Reshaping a minibinder for a ricin B lectin

A lone arginine stood out on the largely acidic surface where an 83-residue minibinder met its target, a ricin B lectin from Pseudonocardiaceae. All structures and outcomes described here were computed, and none was verified by measurement.

Target sequence: MITYYSAYDNDPPGSRAIAHPNARHSQAGGTGTYADPLTLASDPREIAVGTLVYVPTVQKYFVMEDDCESCIAEWGDGRVPHLDLFMPNGNDSSVTACQHQLTPEGRVTVELNPPPGRTVSSTPLYSGGRCFSG

Starting binder sequence: QREFTIKKAVPQPVPDDRIYVYLELEDENGDLWVARLVFDPDGRIVSARMYNFSGSGAAYEVEPEVDGDRVRVLRMRRVPPLR

The predicted pose of the binder on its target:
Amino acid sequence: MITYYSAYDNDPPGSRAIAHPNARHSQAGGTGTYADPLTLASDPREIAVGTLVYVPTVQKYFVMEDDCESCIAEWGDGRVPHLDLFMPNGNDSSVTACQHQLTPEGRVTVELNPPPGRTVSSTPLYSGGRCFSG
Amino acid sequence: QREFTIKKAVPQPVPDDRIYVYLELEDENGDLWVARLVFDPDGRIVSARMYNFSGSGAAYEVEPEVDGDRVRVLRMRRVPPLR
Repeated sequence: MITYYSAYDNDPPGSRAIAHPNARHSQAGGTGTYADPLTLASDPREIAVGTLVYVPTVQKYFVMEDDCESCIAEWGDGRVPHLDLFMPNGNDSSVTACQHQLTPEGRVTVELNPPPGRTVSSTPLYSGGRCFSG
Repeated sequence: QREFTIKKAVPQPVPDDRIYVYLELEDENGDLWVARLVFDPDGRIVSARMYNFSGSGAAYEVEPEVDGDRVRVLRMRRVPPLR
């Protein structure tokens, strides 16, 4: 399962703090390239901290560096896989609608430990109050 | 009431001059817990959440007291996980 989060819907609201700040970033961020992947949050028992993930549906690289409470509960209860992908630039309530719009209704195949050189979209997920669904 | 030993603490600034502190904790059975504490500028705890990596991973709101490398939790209430 893939969902999205932002600083707006974080705890406390506006926070970019991450549970594992020594993997790639000191706070949630990134550009989505191989060299500067975006933050992802999950359960470190499911996805080891520092693991790279390529998400083909948005054509961006992510790195495991934060904890996701719902992911942790779901993994602990039934080994349900769940990645929560950070959306930069989310400082207002409009980002919540975009988080839902980008969330796939079905299963999505992602690539763990991808090589460099996968196609990377330069289109942001969310910017200037606009949702970029593809 | 439960008592935990702090194994790791990682403070980070967050908005409104508050401090977020990620804590790795060990309980009396050796089980690993994580706590996320938010301190206001006056040093008061305004948010305290915990989950247990050795168990189901259920989320709790807690009333903690921090003393050196020890955390004493006065109350724990199971809550829906964040996002």

Each design was built on and compared with the working design, the best binder so far. Residues belong to the binder unless assigned to the target.

The binder bearing V10N/F53A was predicted to underperform the starting design. Asn10 rested on target Pro21 as valine had. Phe53, however, had lain against target Pro44, Arg45 and Ile72, with a backbone hydrogen bond to that arginine, which alanine only grazed. The missing ring was the likelier cost, although Arg36 also lost its salt bridge to target Glu69.

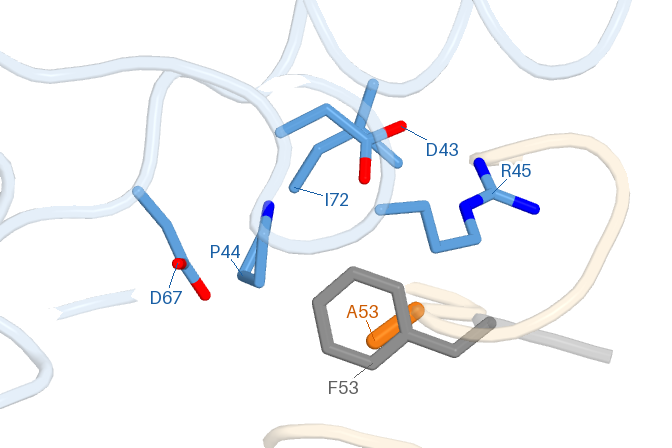
F53A is shown with the old side chain gray, the new one orange, and target residues including Pro44, Arg45 and Ile72 blue. The close-ups each come from a single predicted structure, whose polar contacts are dashed; the text counts only contacts that most of the models share.

With Y22R/F53Y, predicted binding improved. On the second strand, Arg22 kept tyrosine's contact with target Ala19 and added a salt bridge to target Asp67. In the loop, Tyr53 gave up target Arg45 but stayed against target Pro44 and Ile72 and hydrogen-bonded to the same aspartate. A positive charge and a hydroxyl both suit a carboxylate, so either edit could have helped. Both entered the working design.

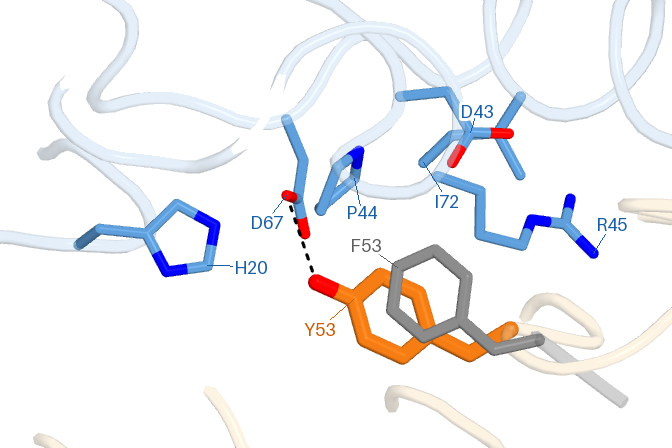
F53Y is shown with target Pro44, Arg45, Asp67 and Ile72.

R36K/Y53F/S54N/R83A was modelled as a strongly affinity-reducing change. The terminal Arg83 had lain on target Tyr5, hydrogen-bonded to target Asn10 and paired with target Asp66 and Asp84; alanine kept none of this. Lys36 preserved the salt bridges at its position, but Phe53 lost the bond to target Asp67, and Asn54 the backbone bond to target Arg45. Removing Arg83 was a plausible main cause, though it was not isolated.

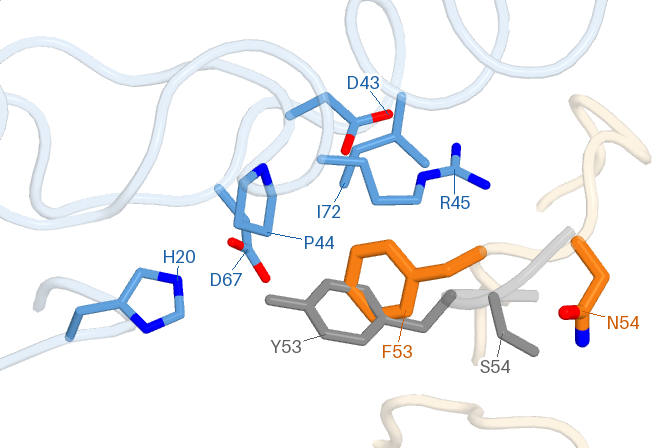
Y53F/S54N is shown with target Pro44, Arg45, Asp67 and Ile72.

The design carrying Q12D/Y53F fell far short of the working design in the prediction. It could not be placed reliably, so its contacts were unknown. Gln12, on the first strand, had touched target Ala17 and bonded to the backbone of target Ile18. Aspartate is shorter and cannot donate a side-chain hydrogen bond, while phenylalanine lacks tyrosine's hydroxyl, so both edits may have removed polar anchors.

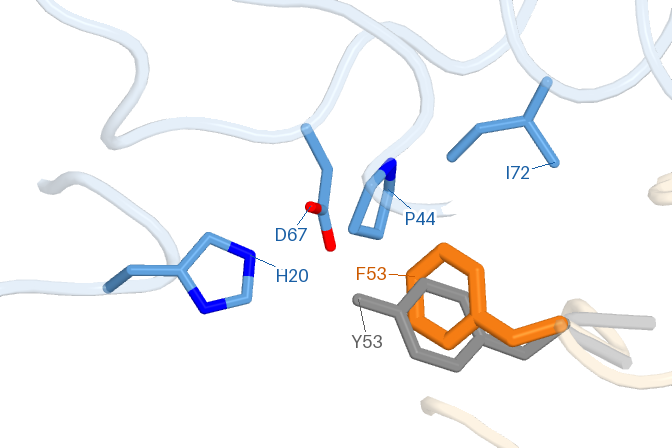
Y53F is shown with target His20, Pro44, Asp67 and Ile72.

For Y53T/G55E, computed binding deteriorated. Glu55 retained glycine's backbone bond to target Arg45, but Ser54 lost its own, and Thr53 gave up target Pro44, Asp67 and Ile72. Threonine has a hydroxyl too, but was probably too short to deliver it or to cover the surface beneath the ring.

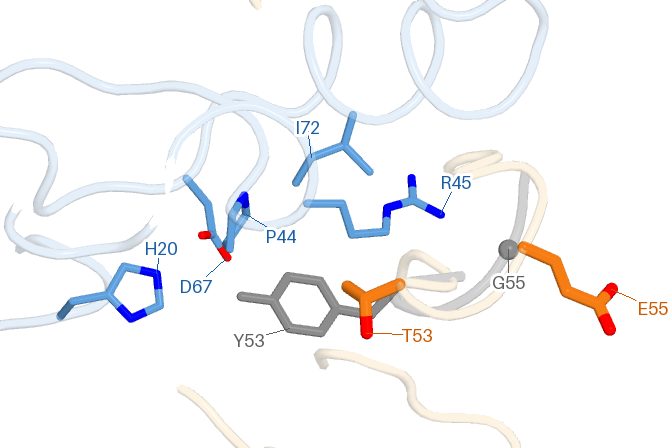
Y53T/G55E is shown with target Pro44, Arg45, Asp67 and Ile72.

The Y53E/S54D variant was expected to reduce affinity sharply, and no dependable arrangement of the complex emerged. The edits removed the ring that had covered target Pro44 and Ile72 and put negative charges in a loop facing target Asp67. Repulsion may have outweighed any attraction to target Arg45.

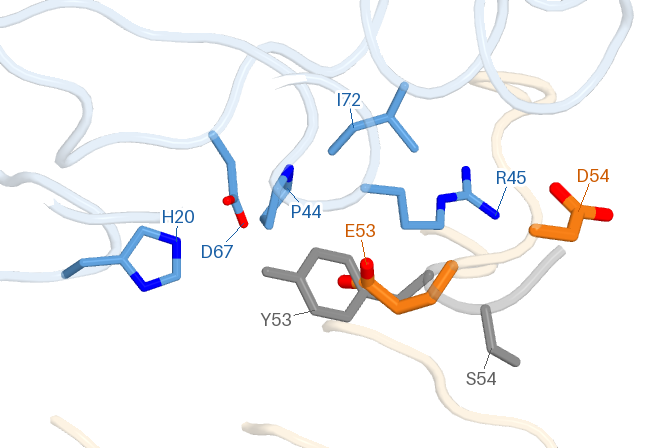
Y53E/S54D is laid onto the earlier design's pose beside target Pro44, Arg45 and Asp67.

The binder bearing V10L/M76R outperformed the working design in the model. Leu10 sat on target Pro21 like valine, perhaps fitting the nonpolar ring better with its longer reach. Position 76, on the sixth strand, made no lasting target contact as either residue, although added positive charge could suit an acidic target. The contacts did not explain the gain. Both edits were carried forward.

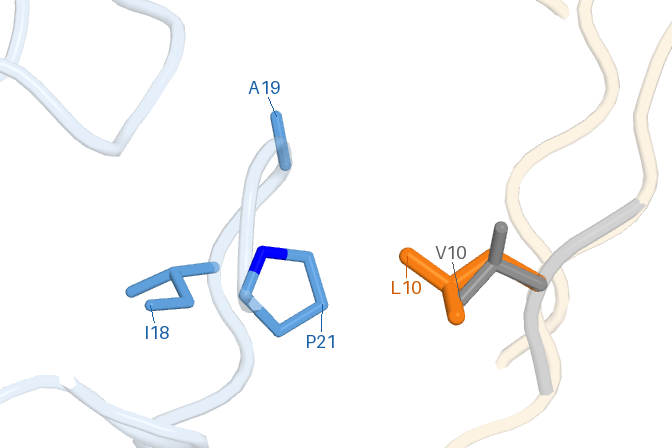
V10L is shown with target Ile18, Ala19 and Pro21.

With R18Q/S56T, predicted binding remained essentially unchanged. Gln18 brushed target Pro12, where arginine had no stable contact, and Thr56 skimmed the target helix from Ile72 to Asp77 as serine had. Both positions appeared peripheral, and the edits were not kept.

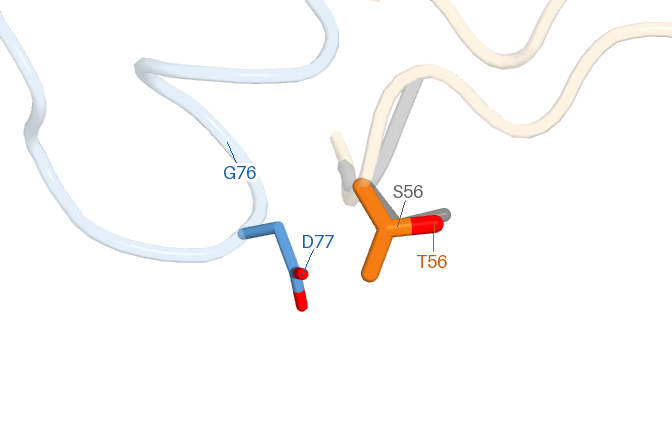
S56T is shown with target Gly76 and Asp77.

Q12Y/Y53A was computed to be a strongly affinity-reducing change. Tyr12 reproduced glutamine's contacts with target Ala17 and Ile18. Ala53 lost target Pro44, Asp67 and Ile72, and neighbouring Ser54 released target Arg45. As in the earlier design with alanine here, the contacts pointed to the absent aromatic ring.

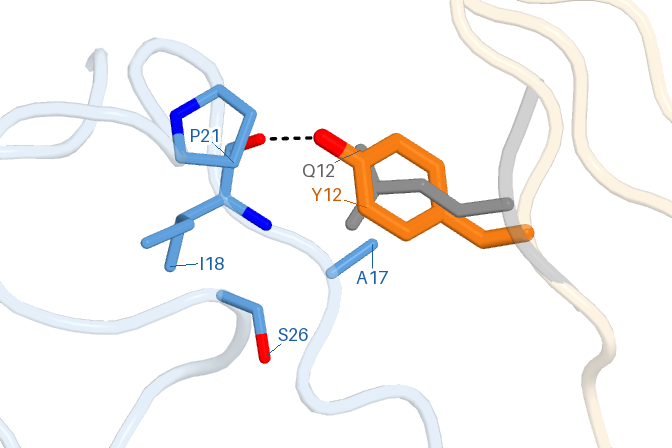
Q12Y is shown with target Ala17, Ile18, Pro21 and Ser26.

The design carrying Y51L/Y53F was predicted to underperform the working design. Tyr51, on the fourth strand, had hydrogen-bonded to target Asp67 and leaned on target Glu69 and Ile72; leucine reached only the glutamate. Phe53 still covered target Pro44 and Ile72 but also left the aspartate. Depriving that carboxylate of its hydroxyl partners probably contributed to the decline.

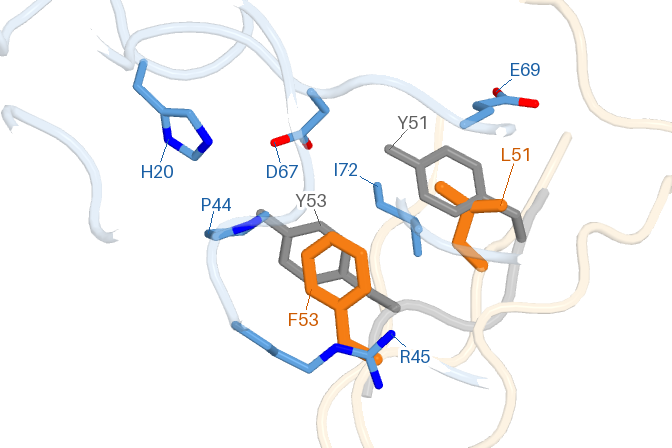
Y51L/Y53F is shown with target Pro44, Asp67, Glu69 and Ile72.

For A59D/P81L, modelled binding deteriorated greatly. Ala59, on the fifth strand, had sat at the edge of target Glu69, so aspartate brought like charges together, and the salt bridge from Arg49 to that glutamate disappeared. In the tail, Leu81 kept proline's contacts with target Glu69 and Ser70 but lost target Ala73. Repulsion and a poorer fit along the helix could both have played a part.

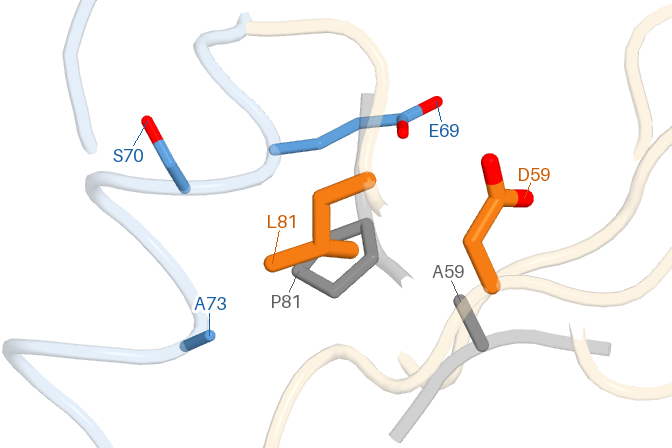
A59D/P81L is shown with target Glu69, Ser70 and Ala73.

The P15A/R36L variant brought a large drop in predicted affinity, and its placement was uncertain. Pro15 had rested on target Gly14, while Arg36, on the third strand, had engaged both the backbone and the carboxylate of target Asp11. Leucine offers neither a charge nor a side-chain donor, which suggested a mismatch, though the loss of rigid proline may also have mattered.

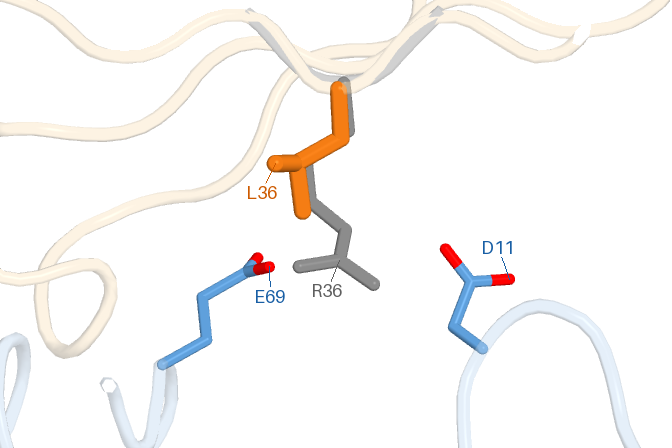
R36L is laid onto the earlier design's pose beside target Asp11 and Glu69.

The binder bearing L10Y/R49K/Y53F/L82Q performed far below the working design in the model. Tyr10 still met target Pro21, and Lys49 paired with target Asp11 as well as Glu69. However, neither Phe53 nor Tyr51 now bonded to target Asp67, the latter having switched to target Glu69. Gln82 lost leucine's packing against that glutamate and its main-chain bond with target Ser70. The losses were too dispersed to assign to one edit.

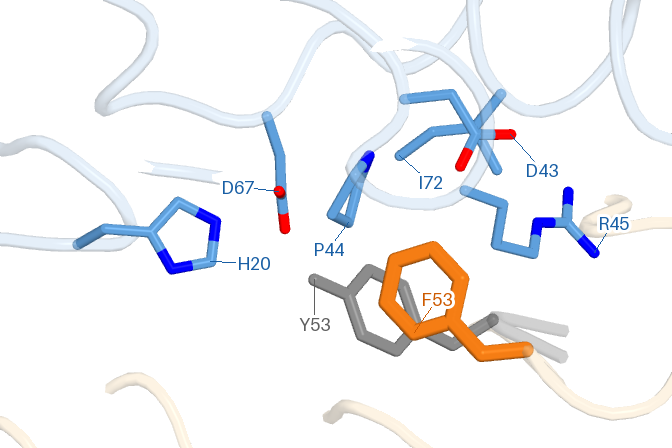
Y53F is shown with target Pro44, Arg45, Asp67 and Ile72.

With R22M/S56N, computed binding weakened sharply. Met22 held on to target Ala19 but could not replace the salt bridge to target Asp67, and Arg36 lost its bridge to target Asp11. Asn56, like serine, only skirted the target helix. This suggested that the charge at position 22 mattered beyond its packing.

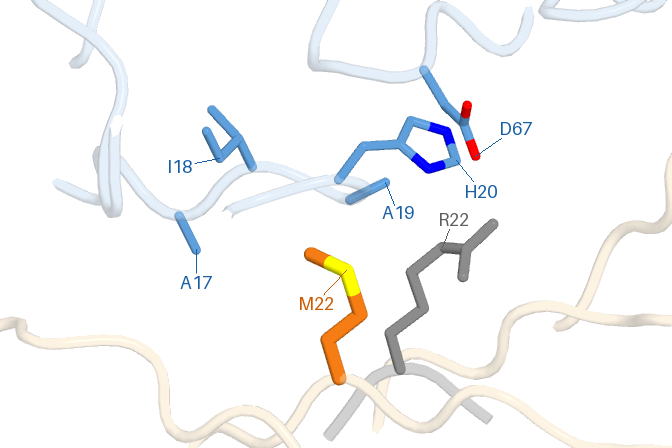
R22M is shown with target Ala19, His20 and Asp67.

Q12S/R49Y/Y51R/L82A was predicted to be a strongly affinity-reducing change, with no trustworthy bound structure. The original residues had spanned the site: Gln12 at target Ile18, Arg49 at target Glu69, Tyr51 at target Asp67, and Leu82 against target Asp11 and Glu69. Shortening side chains while exchanging a charge and a ring probably disturbed several regions at once.

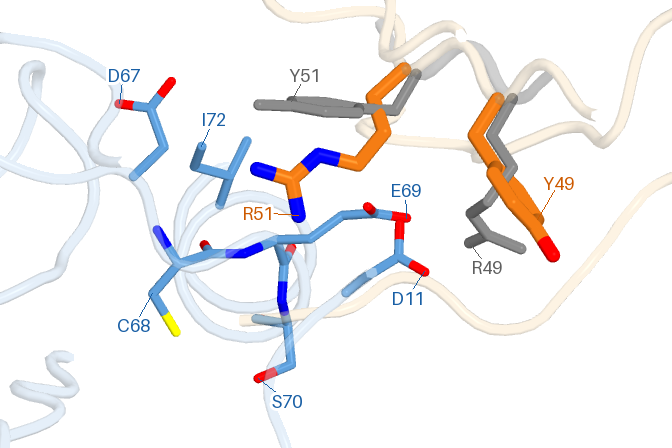
R49Y/Y51R is laid onto the earlier design's pose beside target Asp67, Glu69 and Ile72.

The design carrying D17N/Y20L/S56T/V62I was predicted to outperform the working design. Positions 17 and 62 had no persistent target contact before or after, Leu20 touched target Ala17 more lightly than tyrosine had, and Thr56 only grazed target Gly76 and Asp77. Arg83 even lost a bond to the main chain of target Ser70. The contacts left the gain unexplained, though less negative charge or a steadier fold might have helped. All four edits were kept.

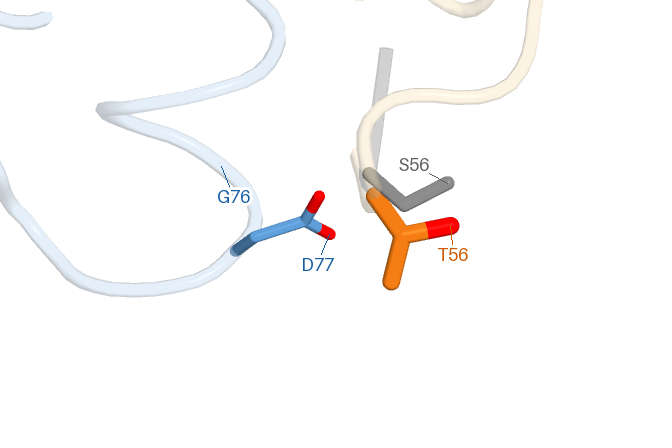
S56T is shown beside target Gly76 and Asp77.

For R36Q/Y51R/S54P/R83E, expected binding deteriorated severely, and the model settled on no reliable complex. Glu83 put a negative charge where arginine had paired with target Asp66 and Asp84, making repulsion likely. The other edits replaced residues bonded to target Asp11, Asp67 and Arg45, so the charge reversal could not take all the blame.

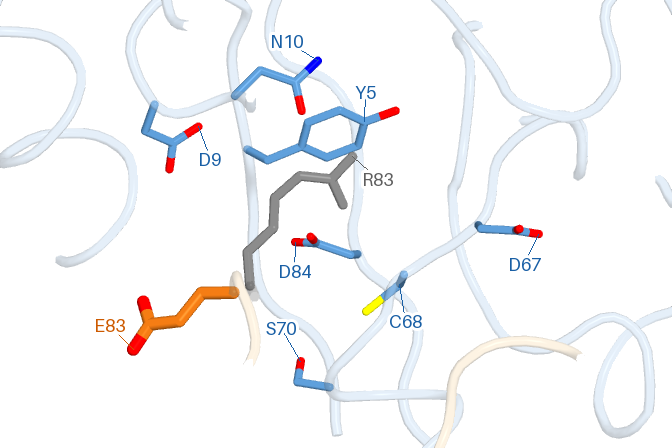
R83E is laid onto the earlier design's pose beside target Tyr5, Asn10 and Asp84.

The L20G/S54G variant greatly reduced modelled affinity. Gly20 lost leucine's light touch on target Ala17, and the backbone bonds from positions 54 and 55 to target Arg45 disappeared. New contacts from Pro13 to target Ser15, Ala17 and Gln27 did not compensate. Glycine's flexibility may have loosened both the second strand and the loop.

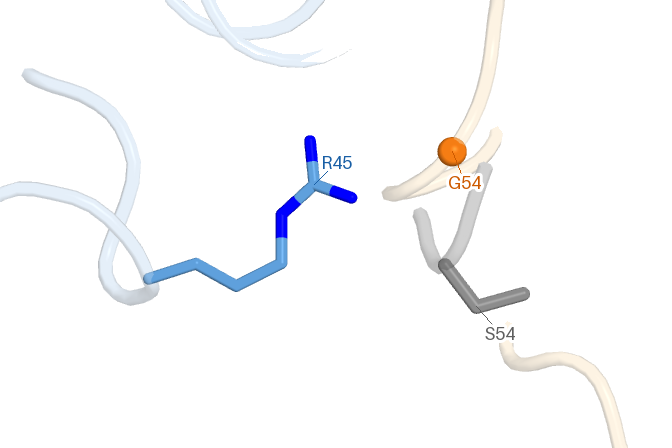
S54G is shown with target Arg45.

The binder bearing L10W/L82V was predicted to underperform the working design by a wide margin. Trp10 remained on target Pro21 and Val82 on target Asp11 and Glu69, but the binder shifted. Position 82 lost its main-chain bond with target Ser70, and Pro81 left target Ala73. Either tryptophan's bulk or valine's branching near the backbone could have caused the movement.

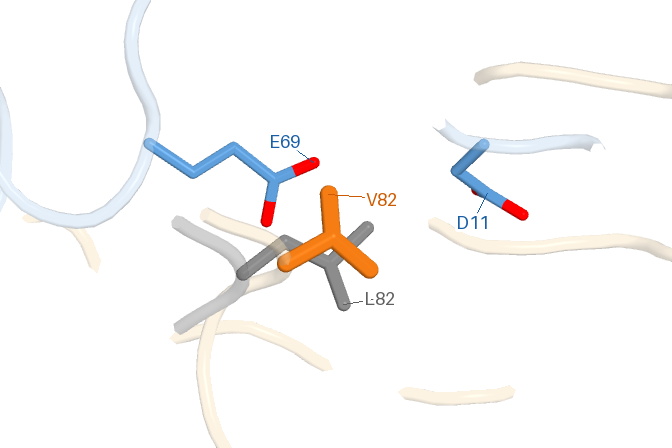
L82V is shown with target Asp11 and Glu69.

The best design overall combined V10L/D17N/Y20L/Y22R/F53Y/S56T/V62I/M76R. It was predicted to bind far better than the start, with a confidently modelled interface that also included a backbone bond from Gly57 to target Asp77.

Final binder sequence: QREFTIKKALPQPVPDNRILVRLELEDENGDLWVARLVFDPDGRIVSARMYNYSGTGAAYEIEPEVDGDRVRVLRRRRVPPLR

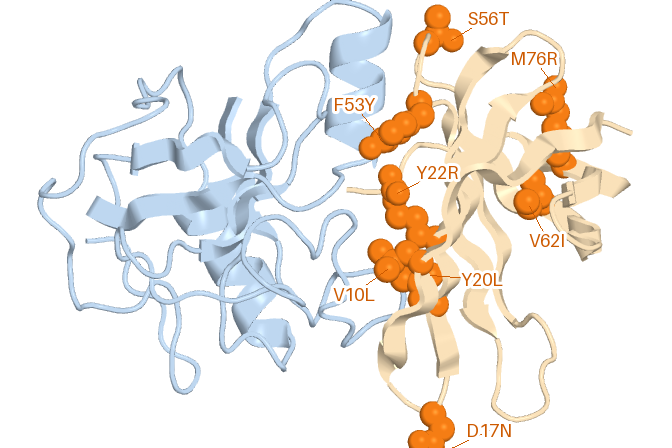
The whole final complex is shown with the target pale blue, the binder pale orange, and side chains that differ from the start as orange spheres.

The predictions favored a binder that met this target's carboxylates with positive charges and hydrogen-bond donors, although edits always came in groups and each preference remained an inference. Target Asp67 was best served by Arg22, Tyr51 and Tyr53, whose tyrosine rings also covered target Ile72 and, from position 53, Pro44. Arg36 suited target Asp11, Arg49 suited target Glu69, and Arg83 suited target Asp66 and Asp84. Around these, the favored design kept nonpolar Leu10 on target Pro21, a donor at position 12 for the backbone of target Ile18, the Ser54 and Gly55 backbone against target Arg45, and Pro81 and Leu82 along the target helix. The predictions disfavored designs with nonaromatic residues at 51 or 53, no hydroxyl at 53, or no positive charge where those arginines sat, as well as those with acidic residues near target carboxylates, replacements for Leu82, or glycines at 20 and 54.